The antibody Fv considered here covers a largely loop-built face of a bacterial DUF1905 domain-containing protein, where exposed aromatic rings and prolines lie among several lysines. All structures and binding effects described below are computed, and none has been measured.

Target sequence: MEWVFDGEIFEWRGPAPFFFVAMPESDSAELKDEARSLIYWGQIPVHVVIGDTAFRTALFPKNGRYLVPLKDAVRSAAGIGEGDLITVALRPAWPSDDAPG

Starting heavy and light chains: VH: EVQLVESGPALVKPTQTLTLTCSFSGFSLSTSPINVSWIRQPPGKALEWLALILDYEGKEYITYSSSLKTRLTISKDTSKSQVVLTMTNMDPVDTATYYCARIPGDNPFSAALFPLWGRGTLVTVSS VL: QPVLTQPPSASGTPGQRVTISCSGSSSNIGSNDVSWYQQVPGTAPKLLIYGNNYRPSGVPDRFSGSKSATSASLAISGLQSEDEADYYCAAWDDDSDNPIVFGGGTKLTVL

Folding the sequences together gives this model.
Amino acid sequence: MEWVFDGEIFEWRGPAPFFFVAMPESDSAELKDEARSLIYWGQIPVHVVIGDTAFRTALFPKNGRYLVPLKDAVRSAAGIGEGDLITVALRPAWPSDDAPG
Amino acid sequence: EVQLVESGPALVKPTQTLTLTCSFSGFSLSTSPINVSWIRQPPGKALEWLALILDYEGKEYITYSSSLKTRLTISKDTSKSQVVLTMTNMDPVDTATYYCARIPGDNPFSAALFPLWGRGTLVTVSS
Amino acid sequence: QPVLTQPPSASGTPGQRVTISCSGSSSNIGSNDVSWYQQVPGTAPKLLIYGNNYRPSGVPDRFSGSKSATSASLAISGLQSEDEADYYCAAWDDDSDNPIVFGGGTKLTVL
């Protein structure tokens, strides 16, 4: 199963500056139920596609939504940054799947 | 397996500077970043967070407890697999057990998540 | 006062269910995950619950966590004498000058 959503890239300045895009709450709840067996330290491993850029990461729960971390290499490769409205496609990284990378 | 051990003086006089070392083993710097917090606990009292040091995207990030930030310095010595905490101008109210605790790697929301603690070292500040 | 408020004590008899509350604010528990720590006297704290309601490997399933709004709760079902310990909640606080905050701790006595 795959989720597709739009979101605005934002910075969260915690112990370091992190950049994210948030899944809608309803999508986050569906994903959590579907991928419950994959949850590790509260995180869900996923395959993500933004434009032509594909990468693997882990989603982090916050305020009933899963946040997609956008590390510097991904932002550079996709040409995206804080404040951009982007379309994200993602699916759980099941152990039997071929992962990009 | 990663292990953490605190070391430092058991007794410090008022106004002296405390230096604590968190040593860790079972660890490769190329595969596991050195990310720790220091936390203290006065006898019979609650836990109090002091400082953290975190590597993220090739940069080092440091946060101090605001009430103690002028007295604290945290640094890494990666050649020795150590994190060092220095606290200036010690006072009897700083008597506590001092812990170092590991923070998970790339998890941004894990700064208050401490899956691995050292055994702690008691520091008494007395004249 | 600690930023996160816990009752200073709690008690129960073996087999009972006990809950320990942790009250915070929108900038800490309301926005960030809660961790719980068990500390047997004379020992270092041990992670008991992370991500509001997940147990690390080796923690019995009679320990459970939950969160609603700005409050978190630790529940211990089937209480055992070895559960006698101090319990602390912790969270990141987005707005605080002290961004890692602990509760004041709850001393659990097993009668």

Numbering is sequential along each chain. Antibody residues are marked heavy or light, and unmarked residues belong to the target. Initially, heavy CDR-H3 lies across Trp12, Phe18, Phe20 and Phe60, CDR-H2 meets Pro15 to Phe18 as well as Lys71, and the light chain reaches Trp12, Trp41 and Lys62. Each step is compared with the parent sequence, the best design up to that point.

The first step changes heavy tyrosine 61 to tryptophan, heavy proline 108 to tyrosine and heavy proline 115 to methionine, and the design ranks higher. Heavy Trp61 still rests on Ala16 and Pro17, and heavy Met115 on Trp41. Heavy Tyr108 leaves Trp12, Phe18 and Phe20 for Trp41 and Gln43 while keeping Phe60, and heavy Asn107 gains a hydrogen bond to Lys71. No single change can be credited, and all three enter the parent sequence.

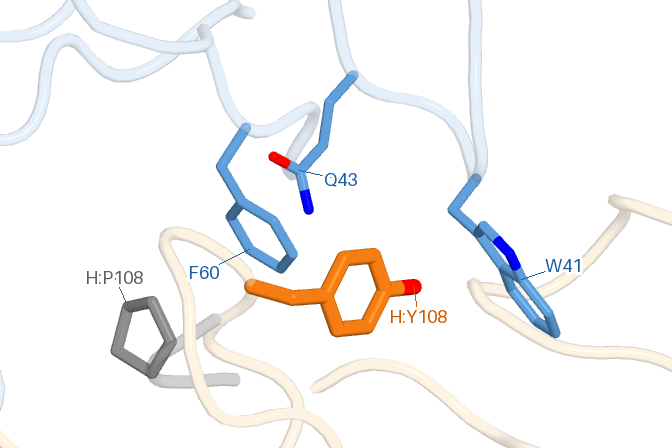
Heavy proline 108 to tyrosine beside Trp41, Gln43 and Phe60, with the earlier binder laid onto the new pose (old side chain gray, new orange, target blue). Here and below, any dashes link polar atoms that lie close in one sampled model; some don't hold up in repeat predictions, and the text doesn't count them.

Changing heavy glutamate 57 to asparagine together with light tyrosine 54 to methionine leaves the rank about the same. Heavy Asn57 keeps the hydrogen bond to the Asp72 backbone and adds one to its side chain, while light Met54 retains Gly42 but loses Pro61. A negative charge thus seems dispensable at heavy 57, although opposing effects could cancel. The parent sequence stands.

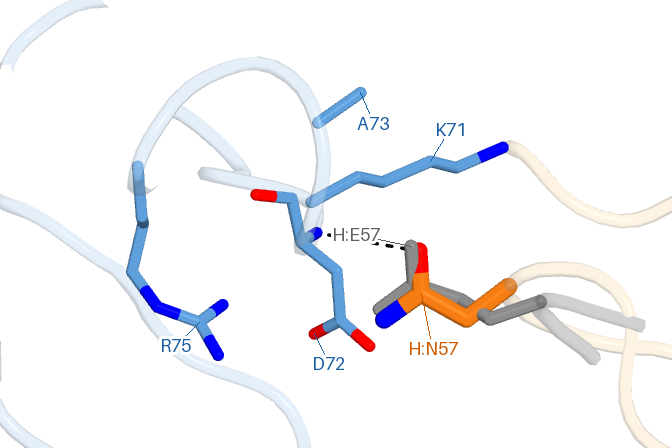
Heavy glutamate 57 to asparagine, with Lys71, Asp72, Ala73 and Arg75.

Light aspartate 33 to serine, in CDR-L1, is predicted to diminish binding sharply. The aspartate only grazes Phe60 and Pro61, so its direct contacts hardly explain the result. Heavy Asn107 and Tyr108 also lose contacts, which hints that it supports the neighboring CDR-H3.

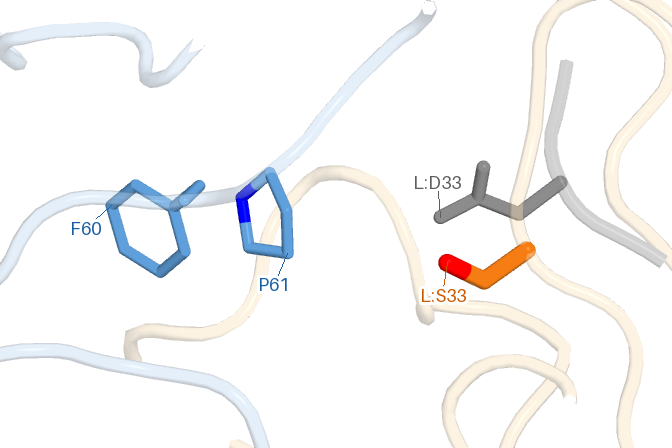
Light aspartate 33 to serine, near Phe60 and Pro61.

With heavy phenylalanine 109 changed to aspartate, the design ranks far lower. The ring lies against Phe18, Phe20, Phe60 and Pro69, whereas the aspartate trades these for a salt bridge with Lys62. An exposed ion pair probably cannot repay the loss of nonpolar cover on this patch.

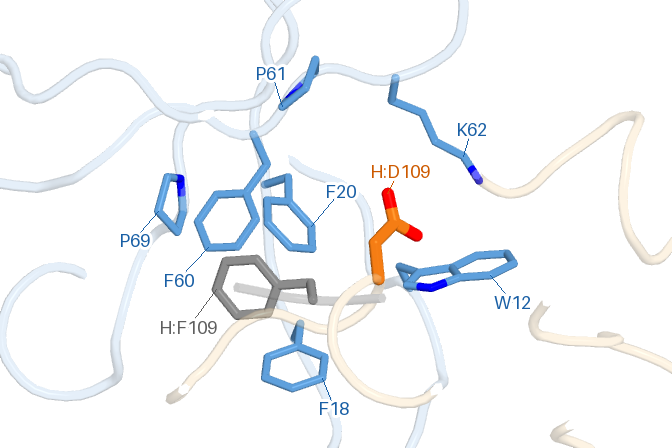
Heavy phenylalanine 109 to aspartate, among Trp12, Phe18, Phe20, Phe60 and Lys62.

Heavy glutamate 57 to leucine is computed to be strongly unfavorable. The glutamate lies along Lys71 and bonds to the Asp72 backbone, which a leucine side chain cannot do. The variant cannot be placed reliably on the target, so that explanation remains an inference.

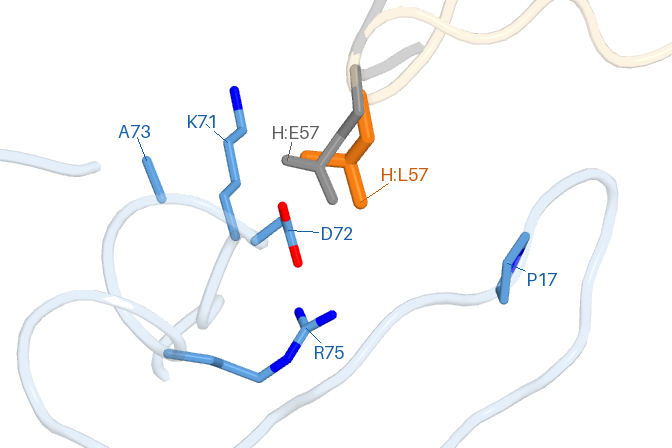
Heavy glutamate 57 to leucine, laid onto the earlier pose near Lys71 and Asp72.

A step combining heavy phenylalanine 109 to leucine, light asparagine 32 to tyrosine and light aspartate 33 to leucine ranks much lower. Heavy Leu109 keeps Phe20 and Phe60 but exchanges Phe18 and Pro69 for Trp12. Light Tyr32 gives up the hydrogen bond to Lys62 for one to Trp12, and light Leu33 meets Pro61. Heavy Asn107 and Tyr108 lose the same contacts as with light Ser33, so removal of the aspartate is a suspect, though it is not isolated here.

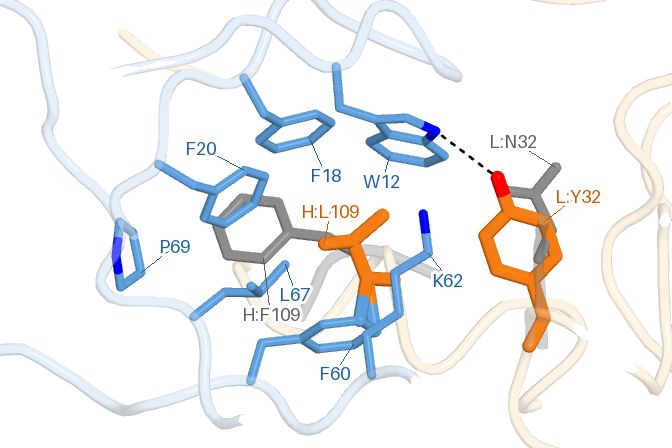
Heavy phenylalanine 109 to leucine and light asparagine 32 to tyrosine, with Trp12, Phe20, Phe60 and Lys62.

Changing heavy leucine 54 to proline is predicted to diminish binding greatly. The leucine covers Pro15, and the variant yields no trustworthy complex. Proline is shorter and lacks a backbone amide hydrogen, so it may both uncover Pro15 and distort CDR-H2.

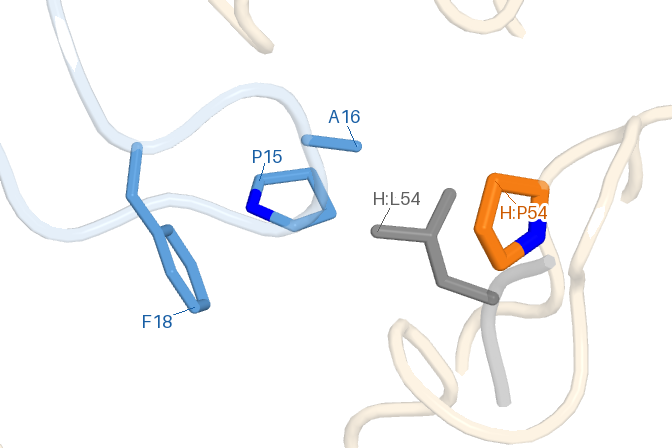
Heavy leucine 54 to proline, beside Pro15, Ala16 and Phe18.

Light aspartate 94 to isoleucine, in CDR-L3, ranks far below the parent sequence. The aspartate hydrogen-bonds to Trp12, while isoleucine finds no lasting partner. This edge of the tryptophan apparently calls for an acceptor more than for hydrophobic bulk.

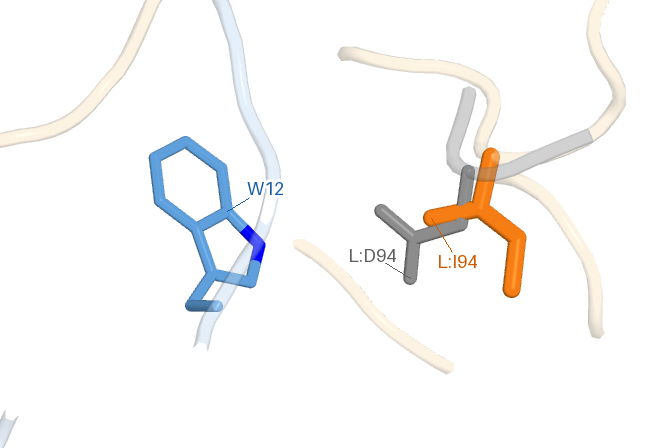
Light aspartate 94 to isoleucine, next to Trp12.

Heavy glutamate 57 to tyrosine proves highly unfavorable in the computation. As with leucine, no dependable binding arrangement emerges. Since asparagine is tolerated, the site beside Lys71 and Asp72 seems to suit a slender polar group better than a bulky, mostly hydrophobic one.

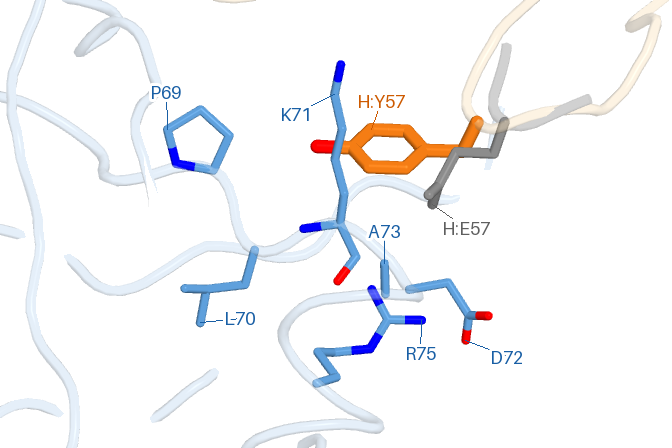
Heavy glutamate 57 to tyrosine, laid onto the earlier pose near Lys71, Asp72 and Arg75.

When heavy tyrosine 56 is changed to asparagine and light tyrosine 54 to alanine, the design ranks lower. Heavy Asn56 keeps Phe18 but no longer reaches Ala16 or Lys71, and light Ala54 loses Gly42 and Pro61. Both changes shrink the covered surface, and either could be responsible.

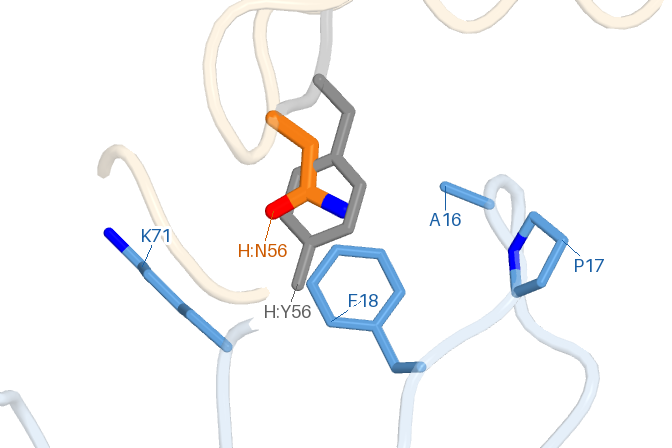
Heavy tyrosine 56 to asparagine, with Ala16, Pro17, Phe18 and Lys71.

Heavy tryptophan 61 to leucine is predicted to diminish binding substantially. Leucine keeps Ala16 and picks up Pro15 and Phe18, but leaves Pro17, while heavy Leu54 slips off Pro15. Aromatic faces pair well with proline rings, which may be what tyrosine and tryptophan both supply here.

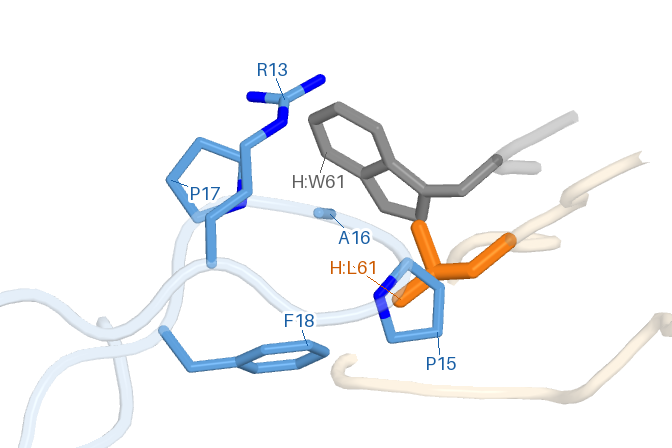
Heavy tryptophan 61 to leucine, beside Arg13 and Pro15 to Phe18.

Heavy phenylalanine 109 to proline is predicted to boost binding. Proline gives up Phe18 and Pro69, keeps Phe20 and Phe60, and adds Trp12, Lys62 and Leu67, while heavy Asn107 settles against Phe20 and Phe60. Unlike aspartate, it keeps the patch under nonpolar cover, and unlike leucine it may also stiffen the loop. The change joins the parent sequence.

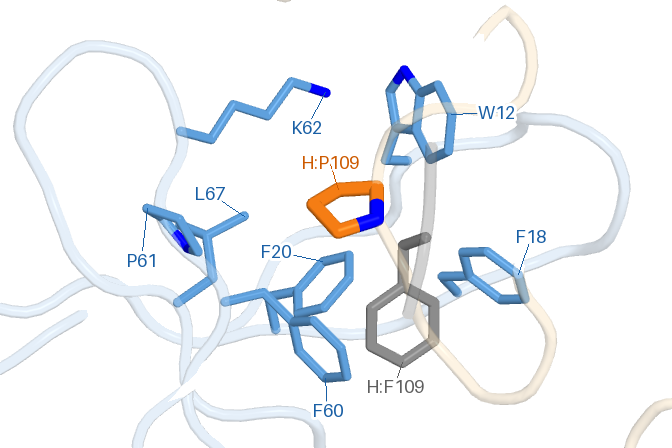
Heavy phenylalanine 109 to proline, among Trp12, Phe20, Phe60, Lys62 and Leu67.

Changing light tyrosine 50 to lysine and light tyrosine 54 to lysine gives a much lower rank. Both lysines touch Trp41, but light 50, a framework position, loses its hydrogen bond to the Gly42 backbone, and light 54 loses Gly42 and Pro61. Added positive charge may also suit this lysine-bearing face poorly.

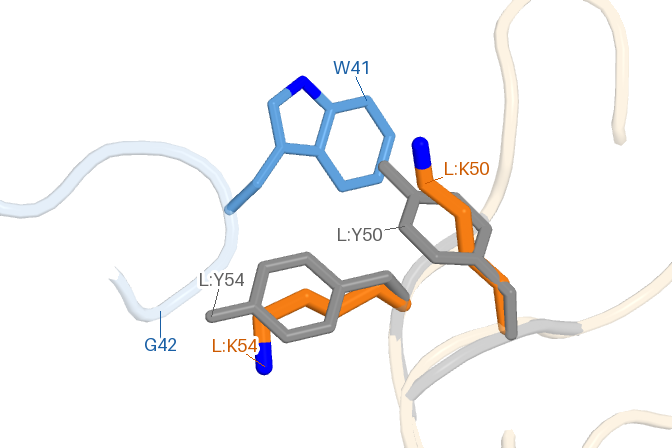
Light tyrosines 50 and 54 to lysine near Trp41 and Gly42, with the earlier binder laid onto the new pose.

Together, heavy glutamate 57 to serine, heavy aspartate 106 to glutamine and heavy asparagine 107 to alanine are computed to be unfavorable. The hydrogen bond to Asp72 and the salt bridge from heavy 106 to Lys71 disappear, and heavy Ala107 largely withdraws from Phe20, Phe60, Pro69 and Lys71. All three loosen contact with Lys71, but their shares cannot be separated.

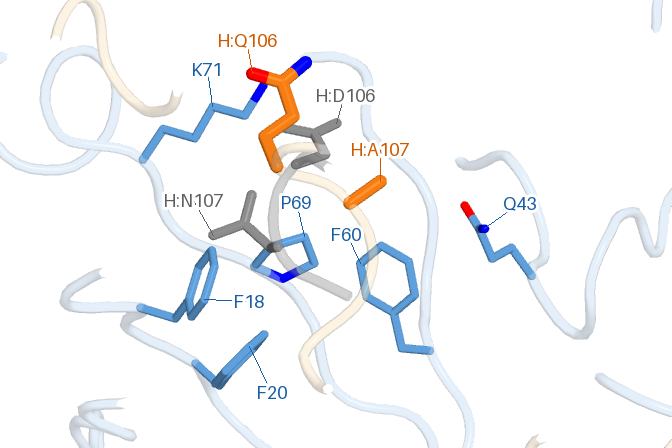
Heavy asparagine 107 to alanine and heavy aspartate 106 to glutamine, with Phe20, Phe60, Pro69 and Lys71.

Changing heavy tryptophan 61 to tyrosine and heavy tyrosine 108 to proline, both starting residues, makes the design rank higher. Heavy Tyr61 keeps Ala16 and Pro17 but loses Arg13. Heavy Pro108 surrenders a hydrogen bond to the Trp41 backbone, covers Phe18, Phe20, Phe60 and Pro69, and bonds to Gln43 through its own backbone. Heavy Asn107 regains its hydrogen bond to Lys71, while heavy Asp106 loses its salt bridge. Adjacent prolines may fit the aromatic patch particularly well, although neither change is isolated. Both are retained.

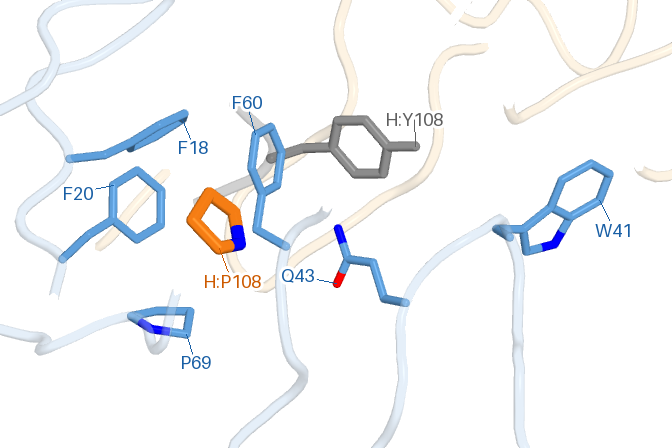
Heavy tyrosine 108 to proline, among Phe18, Phe20, Trp41, Gln43, Phe60 and Pro69.

This design is the best overall, ranking far above the start with a confidently modelled interface. It differs only by heavy phenylalanine 109 to proline and heavy proline 115 to methionine, the latter never tested alone.

Final heavy and light chains: VH: EVQLVESGPALVKPTQTLTLTCSFSGFSLSTSPINVSWIRQPPGKALEWLALILDYEGKEYITYSSSLKTRLTISKDTSKSQVVLTMTNMDPVDTATYYCARIPGDNPPSAALFMLWGRGTLVTVSS VL: QPVLTQPPSASGTPGQRVTISCSGSSSNIGSNDVSWYQQVPGTAPKLLIYGNNYRPSGVPDRFSGSKSATSASLAISGLQSEDEADYYCAAWDDDSDNPIVFGGGTKLTVL

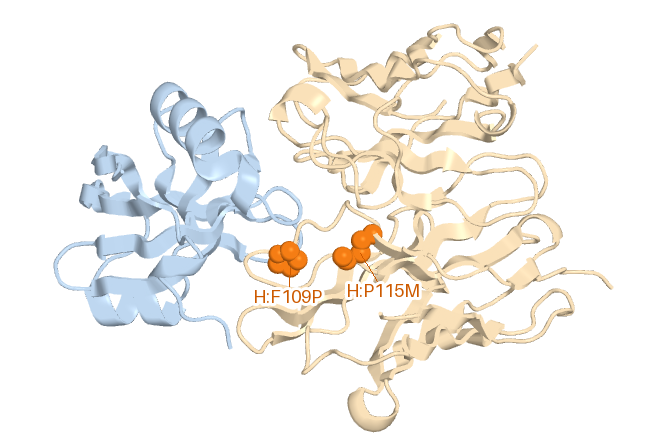
The final complex, with the target pale blue, the binder pale orange and the side chains that differ from the start as orange spheres.

For this target, the predictions favor compact nonpolar rings at heavy 108 and 109 over the patch around Phe18, Phe20 and Phe60, an aromatic at heavy 61 against Pro17, and leucine at heavy 54 on Pro15. The best model also keeps tyrosines at heavy 56 and light 50 and 54, sets heavy Leu113 and Met115 against Trp41, and places light Trp92 on Trp12 and Pro15. At the rim, the predictions favor glutamate or asparagine at heavy 57 beside Asp72, polar contact with Lys71, and aspartates at light 33 and 94. They disfavor aspartate on the aromatic patch, hydrophobic replacements for the hydrogen-bonding residues at heavy 57 and light 94, proline at heavy 54, and a pair of lysines beside Trp41.